Fitting a minibinder to an anti-sigma factor antagonist

How can a small protein cover an oily patch while satisfying the polar groups around it? That is the problem posed by this site on an anti-sigma factor antagonist from a Rhodocyclaceae bacterium. Its helices and loops offer leucine and phenylalanine side chains, which favor burial, alongside serines and charged residues, which need partners if they give up water. The 93-residue binder meets this surface mainly with beta strands and their connecting loops.

Target sequence: MNVSTSTRDTVATIRLQGRFDFSVHREFREAVKSAVSASAVREIEIDLSAVSYMDSSALGMLLLSRENAATERKTVVLVRPAENVRQVLEVANFHKLFTIR

Starting binder: QNSNITATVTLYEEDGARFLHAEIYDEDEGLSLNVSVFRSRFEDDDDGTLYVFVTDADSGKLLGAYTSEDDELVFKDLSEPLEDVIRRLIERV

Structure prediction before any mutation:
Amino acid sequence: MNVSTSTRDTVATIRLQGRFDFSVHREFREAVKSAVSASAVREIEIDLSAVSYMDSSALGMLLLSRENAATERKTVVLVRPAENVRQVLEVANFHKLFTIR
Amino acid sequence: QNSNITATVTLYEEDGARFLHAEIYDEDEGLSLNVSVFRSRFEDDDDGTLYVFVTDADSGKLLGAYTSEDDELVFKDLSEPLEDVIRRLIERV
Repeated sequence: MNVSTSTRDTVATIRLQGRFDFSVHREFREAVKSAVSASAVREIEIDLSAVSYMDSSALGMLLLSRENAATERKTVVLVRPAENVRQVLEVANFHKLFTIR
Repeated sequence: QNSNITATVTLYEEDGARFLHAEIYDEDEGLSLNVSVFRSRFEDDDDGTLYVFVTDADSGKLLGAYTSEDDELVFKDLSEPLEDVIRRLIERV
């Protein structure tokens, strides 16, 4: 599982690769905190295109990232989930909480 | 069969939001669950919004999802002892 970040203009992108589960919670939290604290950043994209597995802990971590971004008036967008991940997000009603594109 | 259920629990708080992760194993059922309980940041006297997610740890299949805006927590095909463990975890958040 890899977590990497990049920033362009006002958008920070956090890319996840592999299994999005509790084993990566520290790396994911740190990436989100860095993006939230970056003064130029307004939008945080969570790139799910390389995520093969996502569980309950990932759903909770996504909710926490949304809360953390909101304290700085920043938004979190979920981008490019594969079909299996998209289905989990839809069953959990995340389409009501996040922009998913 | 609750005597054969083990849970490993991690709880942490960040800026008023609370997050609990639990790995539950039921030896008699041969079932492994990952449970996530999240309570959003709290202002004034109101509790934050509660979210609960339960997945099968092997497959990632969502077995239950709940928010505090629902009247009742419903789990798919979980035994009463497992449901009781999960309800007690929720109380810690």

All structures and effects on binding described here come from computational prediction, and none from laboratory measurement. Every substitution is in the binder. Each mutant is made from the best design so far and compared with it, and its substitutions carry forward only if it is predicted to bind better.

Mutant 1. Glu14, on the binder's first strand, forms a salt bridge with the target's Arg29. What does Glu14 to Arg do to binding? Prediction: it weakens binding. The bridge disappears, and the arginine only grazes the target's Lys33. A positive charge probably suits this basic patch poorly, so the glutamate stays.

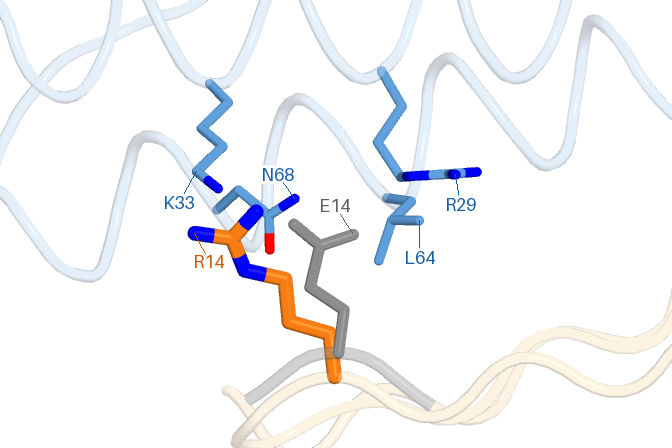
Glu14 to Arg near the target's Arg29 and Lys33, with the old side chain in gray, the new one in orange and target residues in blue. Throughout, dashed lines are the polar contacts of just the one model drawn; only those that persist from model to model count as bonds in the text.

Mutant 2. Phe53, on the fourth strand, rests against the target's Ser56, Leu59, Leu63, Ala92 and Phe94. Would Phe53 to Ile be preferred for engaging the target? Prediction: no, it binds far worse. Isoleucine retains only Ser56 and Leu59. Although hydrophobic, this shorter, branched side chain seems unable to fill the hollow that the ring occupies.

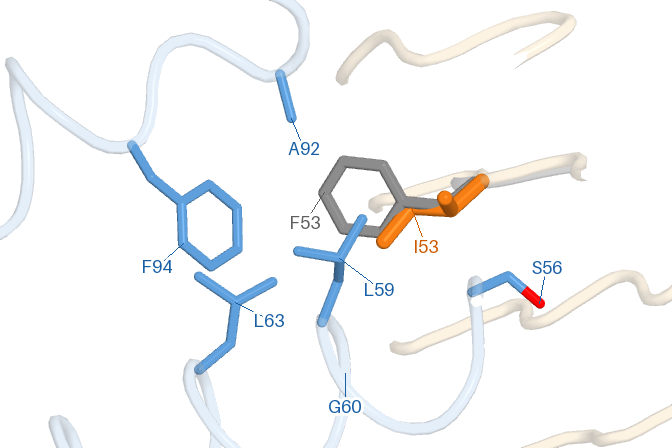
Phe53 to Ile among the target's Ser56, Leu59, Leu63, Ala92 and Phe94.

Mutant 3. Phe42 sits in a binder loop and has no lasting contact with the target. How does Phe42 to Leu compare in affinity with the best design so far? Prediction: it outperforms it. Leucine lies against the target's Glu67 and Ala70, and the binder's Ala17 also reaches Glu67. The smaller side chain may settle more easily against this helix. Leu42 is carried forward.

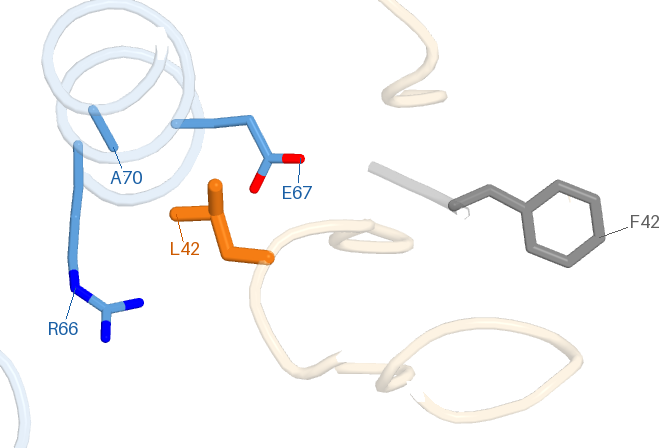
Phe42 to Leu by the target's Arg66, Glu67 and Ala70, with the old binder overlaid on the new pose.

Mutant 4. Tyr12, on the first strand, touches the target's Phe22, while the binder's Leu42 meets the target's Glu67 and Ala70. Would Tyr12 to Phe with Leu42 to Phe hurt the binder's grip? Prediction: no, binding holds about steady. Phe12 contacts the target's Phe22, Arg29 and Leu64, while Phe42 loses its hold. A gain may offset a loss, but the pair cannot be separated, and neither is kept.

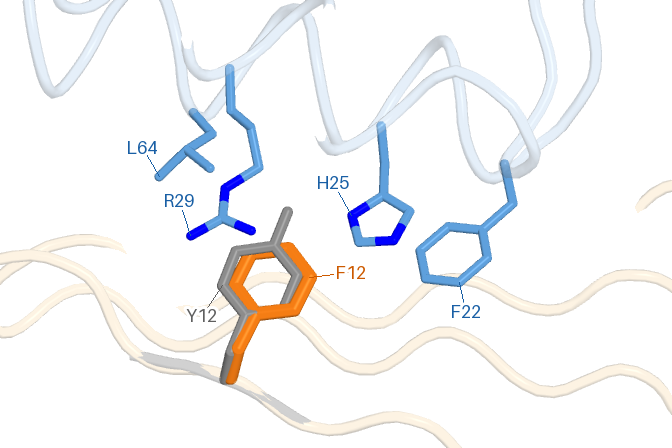
Tyr12 to Phe near the target's Phe22, His25, Arg29 and Leu64.

Mutant 5. In the binder's loops, Leu42 leans on the target's Glu67 and Ala70, and Gly60 brushes the target's Tyr53 and Met54. What do Leu42 to Asn and Gly60 to Leu do to binding? Prediction: they weaken it. Leu60 lies against Tyr53, but Asn42 finds no steady partner, and the binder's Ala17 and Ser40 lose Glu67. Lost packing or the removal of a flexible glycine could each be responsible.

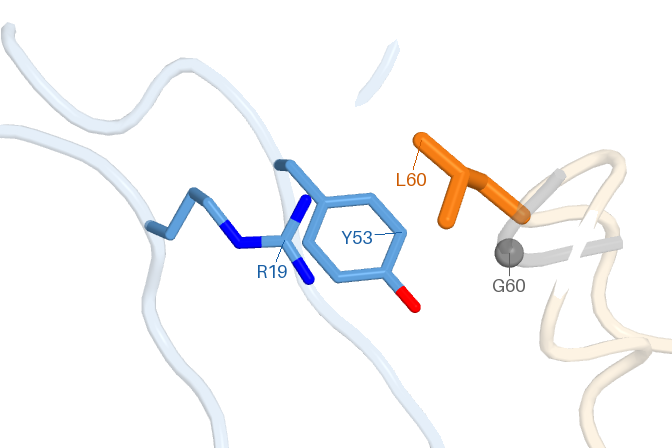
Gly60 to Leu beside the target's Arg19 and Tyr53.

Mutant 6. His21, on the second strand, contacts the target's Phe22 and Ser57. Would His21 to Tyr be preferred? Prediction: no, neither design binds notably better. Tyrosine has the same neighbors, suggesting that one flat ring can stand in for another here.

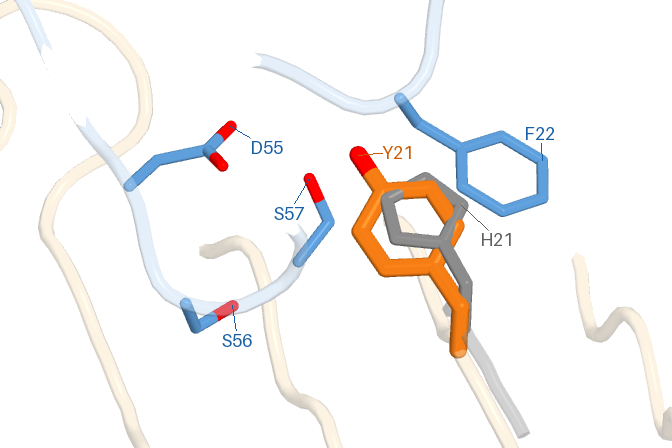
His21 to Tyr near the target's Phe22, Asp55, Ser56 and Ser57.

Mutant 7. The binder's His21 meets the target's Phe22 and Ser57, and Tyr51, on the fourth strand, meets the target's Leu63 and Leu97. How does His21 to Phe with Tyr51 to Phe compare in affinity? Prediction: it closely matches the best design so far. Both new rings preserve the old contacts, so the polar atoms they lack appear to contribute little.

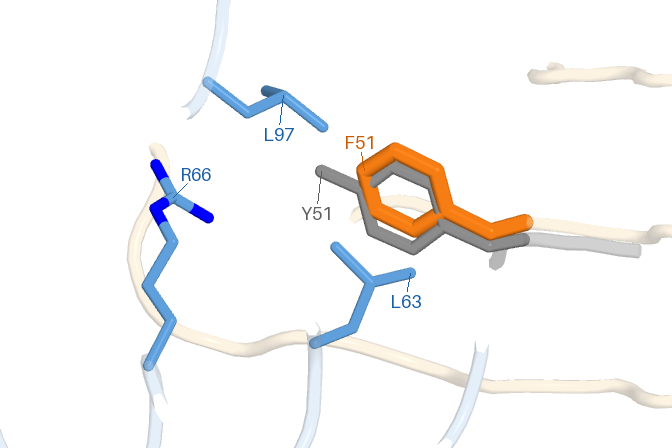
Tyr51 to Phe by the target's Leu63, Arg66 and Leu97.

Mutant 8. Ala17, on the second strand, touches the target's Glu67, and Phe38, on the third, covers the target's Leu63, Leu64 and Glu67. Would Ala17 to Gln with Phe38 to Leu hurt the grip? Prediction: no, it improves it. Gln17 rests on Leu64 and hydrogen bonds to the target's Asn68, while Leu38 fits against the target's Gly60, Leu63 and Leu64. The binder's Phe19 also gains Leu64, and its Ser36 gains hydrogen bonds to the target's Ser56. The sheet may sit more snugly, though neither substitution can take sole credit. Both are carried forward.

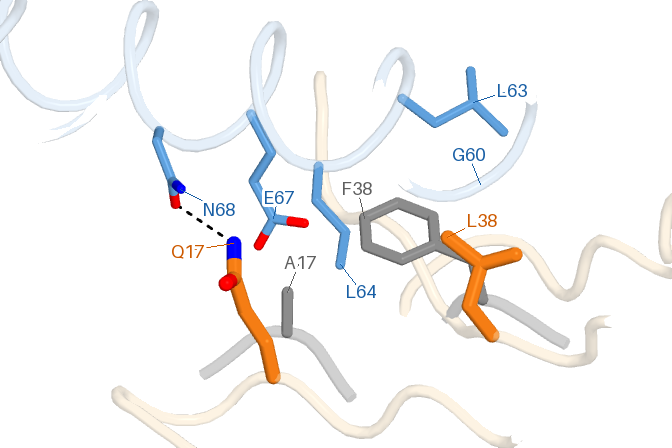
Phe38 to Leu and Ala17 to Gln along the target's Gly60, Leu63, Leu64, Glu67 and Asn68.

Mutant 9. On the fourth strand, Phe53 contacts the target's Ser56, Leu59, Leu63 and Phe94, while Asp56 skims the target's Tyr53. What do Phe53 to Thr and Asp56 to Glu do to binding? Prediction: they weaken it. Thr53 hydrogen bonds to the backbone of Ser56 but no longer reaches Leu63 or Phe94, and Glu56 remains marginal. The echo of the isoleucine mutant makes the missing ring the likelier cause.

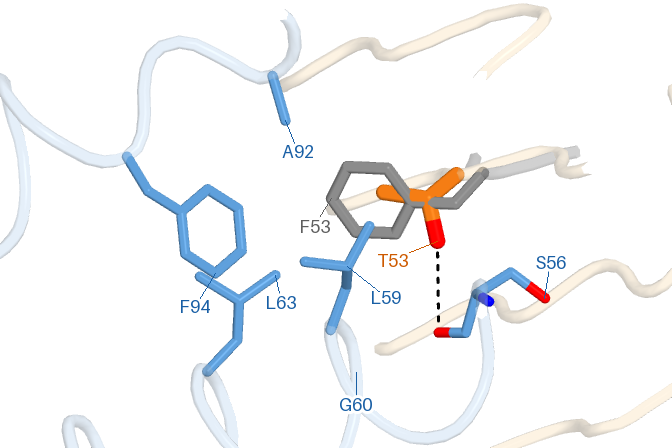
Phe53 to Thr amid the target's Ser56, Leu59, Leu63 and Phe94.

Mutant 10. The binder's Phe53 occupies that same hollow, and Ala57, in the following loop, forms a backbone hydrogen bond with the target's Tyr53. Would Phe53 to Met with Ala57 to Val be preferred? Prediction: no, the best design so far binds better. Met53 keeps the ring's partners and Val57 keeps the hydrogen bond, so the contacts do not explain the decline. A flexible chain may fill the hollow less well than a rigid ring, or the valine may be at fault.

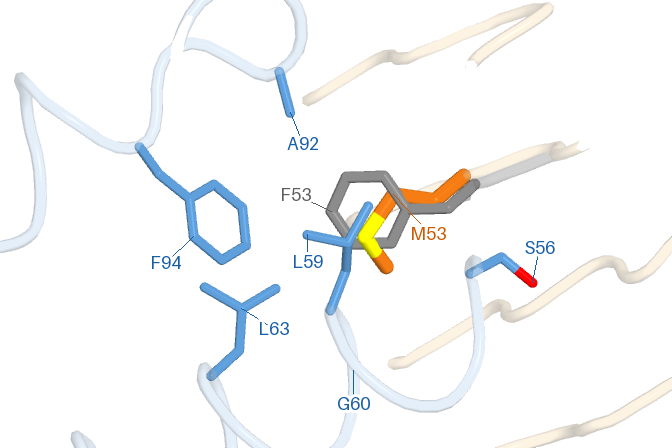
Phe53 to Met among the target's Ser56, Leu59, Leu63 and Phe94.

Mutant 11. Ser59, in a binder loop, has only glancing contact with the target's Tyr53. How does Ser59 to Thr compare in affinity? Prediction: the two designs are closely matched. Threonine is just as peripheral, and its extra methyl group probably finds nothing to bury against.

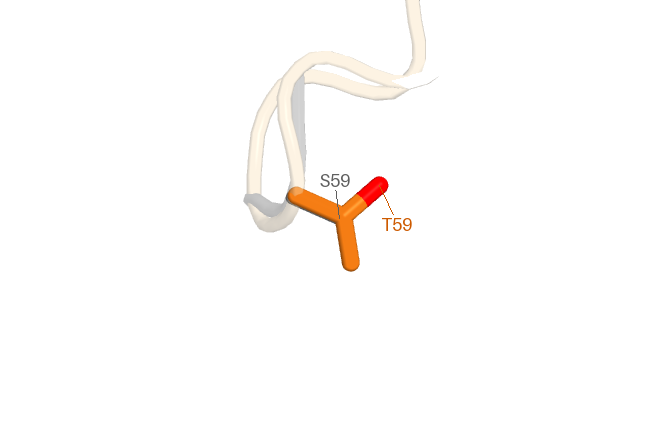
Ser59 to Thr, with no target residue close enough to be drawn.

Mutant 12. The binder's Tyr12 now lies against the target's Arg29 and hydrogen bonds to it, and Val35, on the third strand, makes a backbone hydrogen bond to the target's Ser56. Would Tyr12 to Val with Val35 to Leu hurt the grip? Prediction: no, binding should hold steady. Val12 touches the target's Phe22, and Leu35 hardly meets Ser56. The binder's Asp15 gains a salt bridge with Arg29, which may help offset the lost bonds.

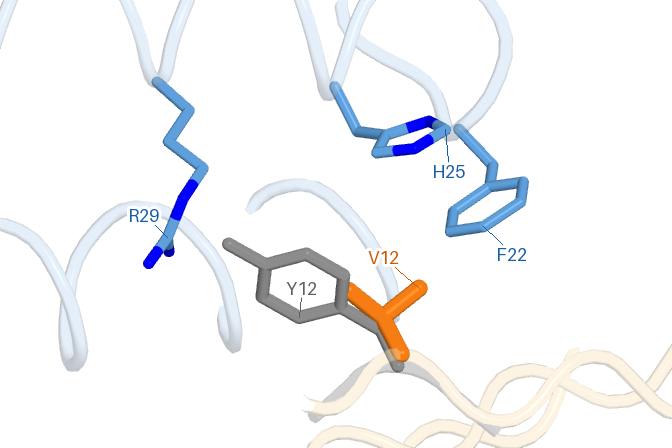
Tyr12 to Val near the target's Phe22, His25 and Arg29.

Mutant 13. The binder's Tyr12 again starts out paired with the target's Arg29. What does Tyr12 to Asp do to binding? Prediction: nothing notable. Aspartate replaces the packing and hydrogen bond with a salt bridge to the same arginine. With phenylalanine and valine also tolerated in paired mutants, this position appears permissive.

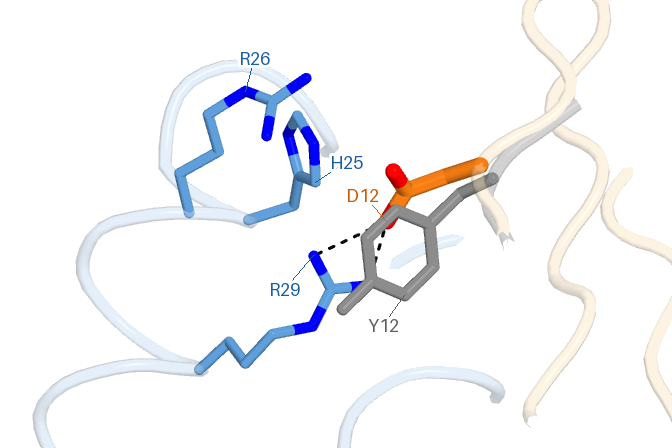
Tyr12 to Asp facing the target's His25, Arg26 and Arg29.

Mutant 14. In the binder's loops, Leu42 now touches the target's Arg66, and Leu62 lies on the target's Val91 and Ala92. Would Leu42 to Trp with Leu62 to Trp be preferred? Prediction: no, it binds far worse. Trp42 shifts to the target's Glu67 and Ala70, and Trp62 adds the target's Leu59, but the binder's Ser36 loses its backbone hydrogen bond to the target's Ser56. One or both bulky rings may disturb the seating of the sheet, although that bond is also lost harmlessly in mutant 12.

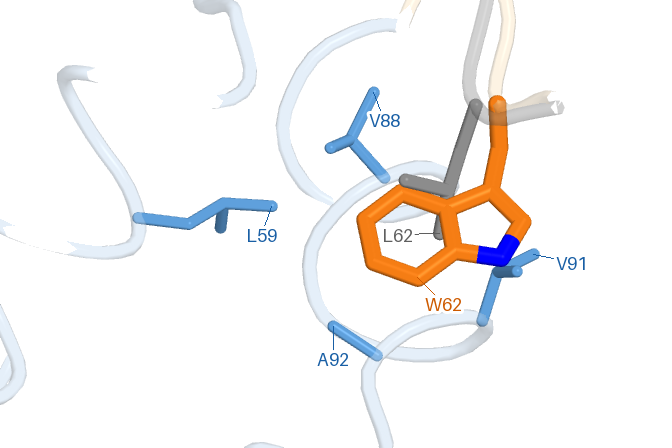
Leu62 to Trp against the target's Leu59, Val88, Val91 and Ala92.

Mutant 15. Asp58, in a binder loop, just brushes the target's Tyr53. How does Asp58 to Glu compare in affinity? Prediction: it is about level with the best design so far. Glutamate keeps both the charge and the faint contact, so the target presumably sees little difference.

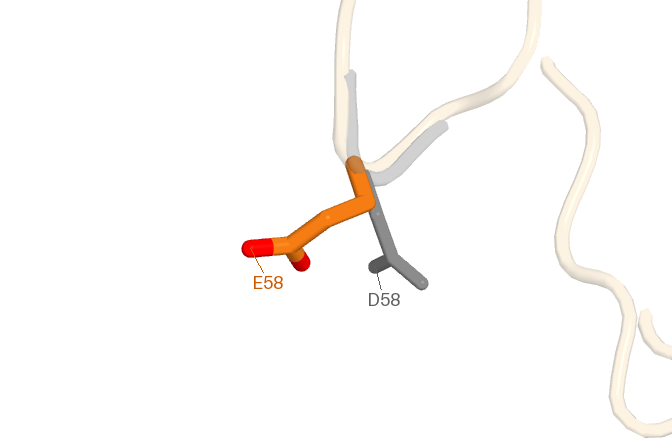
Asp58 to Glu, with no target residue near enough to show.

Mutant 16. Arg87, on the binder's helix, makes no sustained contact with the target. Would Arg87 to Asp hurt the grip? Prediction: no, binding should be essentially unchanged. Aspartate also stays clear of the target. Unlike the charge reversal at binder position 14, this one probably lies too far from the interface to matter.

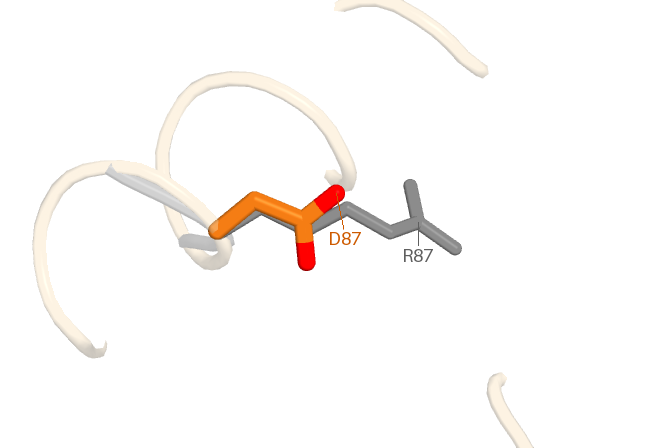
Arg87 to Asp, with no target residue within drawing range.

Mutant 17. Arg41, in a binder loop, forms a backbone hydrogen bond with the target's Glu67. What does Arg41 to Tyr do to binding? Prediction: binding holds steady. Tyrosine preserves that bond, while other hydrogen bonds across the interface come and go. A contact made through the backbone plausibly depends little on the side chain.

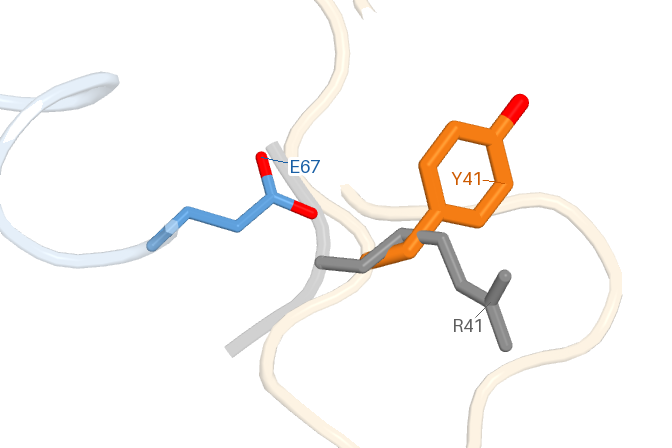
Arg41 to Tyr next to the target's Glu67.

Mutant 18. On the second strand, Gln17 touches the target's Leu64 and hydrogen bonds to its Asn68, while His21 rests on the target's Phe22. Would Gln17 to Tyr with His21 to Lys be preferred? Prediction: no, the best design so far binds much better. Both new residues keep these partners, but the first strand suffers: the binder's Thr10, Tyr12 and Glu14 lose contacts with the target's Phe22, Arg29 and Lys33, respectively. A crowding ring at 17 or a charge beside Phe22 could shift the sheet, and this mutant cannot tell them apart.

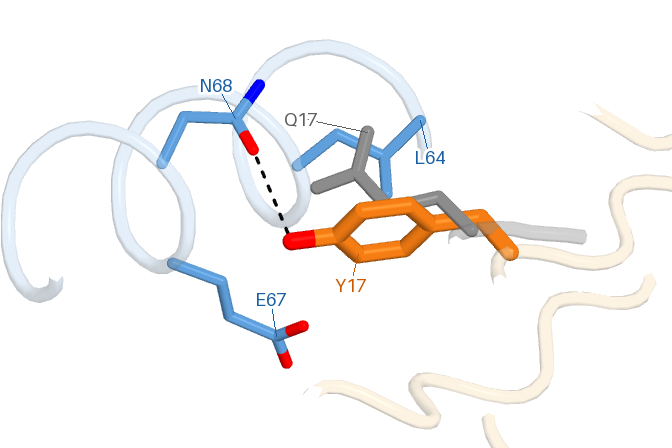
Gln17 to Tyr by the target's Leu64, Glu67 and Asn68.

Mutant 19. The binder's Gln17 again starts against the target's Leu64, bonded to its Asn68. How does Gln17 to Met compare in affinity? Prediction: it falls short of the best design so far. Methionine contacts Leu64 and the target's Glu67 but loses the hydrogen bond, and the binder's Leu38 loses the target's Gly60. Being similar in length, it points to glutamine's polar tip as useful, though the tyrosine mutant suggests that this bond alone is no guarantee.

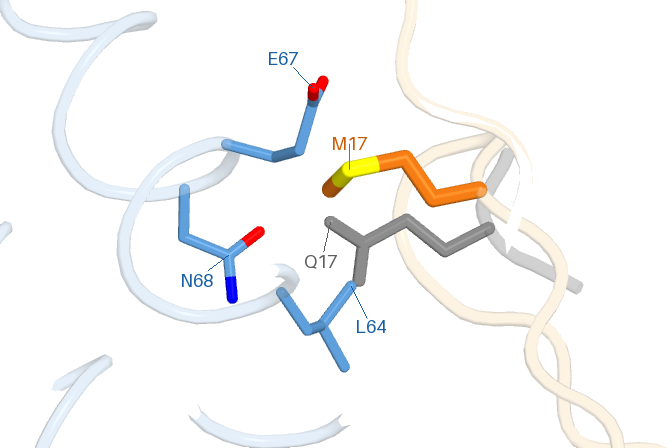
Gln17 to Met near the target's Leu64, Glu67 and Asn68.

The best design overall is mutant 8, which carries Ala17 to Gln, Phe38 to Leu and Phe42 to Leu. It is predicted to bind far better than the starting design, with a confidently modelled interface.

Final binder: QNSNITATVTLYEEDGQRFLHAEIYDEDEGLSLNVSVLRSRLEDDDDGTLYVFVTDADSGKLLGAYTSEDDELVFKDLSEPLEDVIRRLIERV

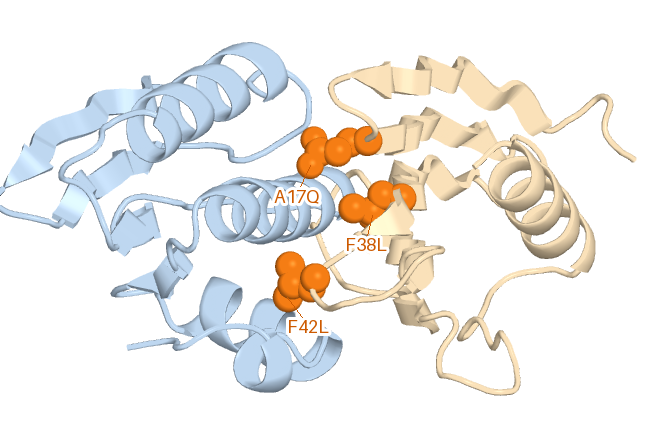
The whole final complex, with the target in pale blue, the binder in pale orange and the side chains that differ from the start as orange spheres.

What, then, does this target want? The predictions favor phenylalanine at binder position 53, filling the hollow formed by the target's Ser56, Leu59, Leu63 and Phe94. They favor leucine at 42 and the pairing of Leu38 with Gln17, which covers the target's Leu63 and Leu64 and offers a hydrogen bond to its Asn68. At 14 they favor glutamate, facing the target's Arg29 and Lys33.

The modelled interface also uses the binder's Phe19 and Leu62 for hydrophobic packing, and its Asn34, Ser36 and Thr55 for hydrogen bonds around the target's Asp55, Ser56 and Ser57, though none of these is changed on its own. Rings serve about equally well at binder positions 21 and 51, and the substitutions tried at 12, 41, 58, 59 and 87 leave predicted binding much the same.

The predictions argue against arginine at binder position 14, replacing the ring at 53 and methionine at 17. They also disfavor Asn42 with Leu60 and, more strongly, Trp42 with Trp62 and Tyr17 with Lys21. In these models, a close fit with suitable polar partners counts for more than added bulk.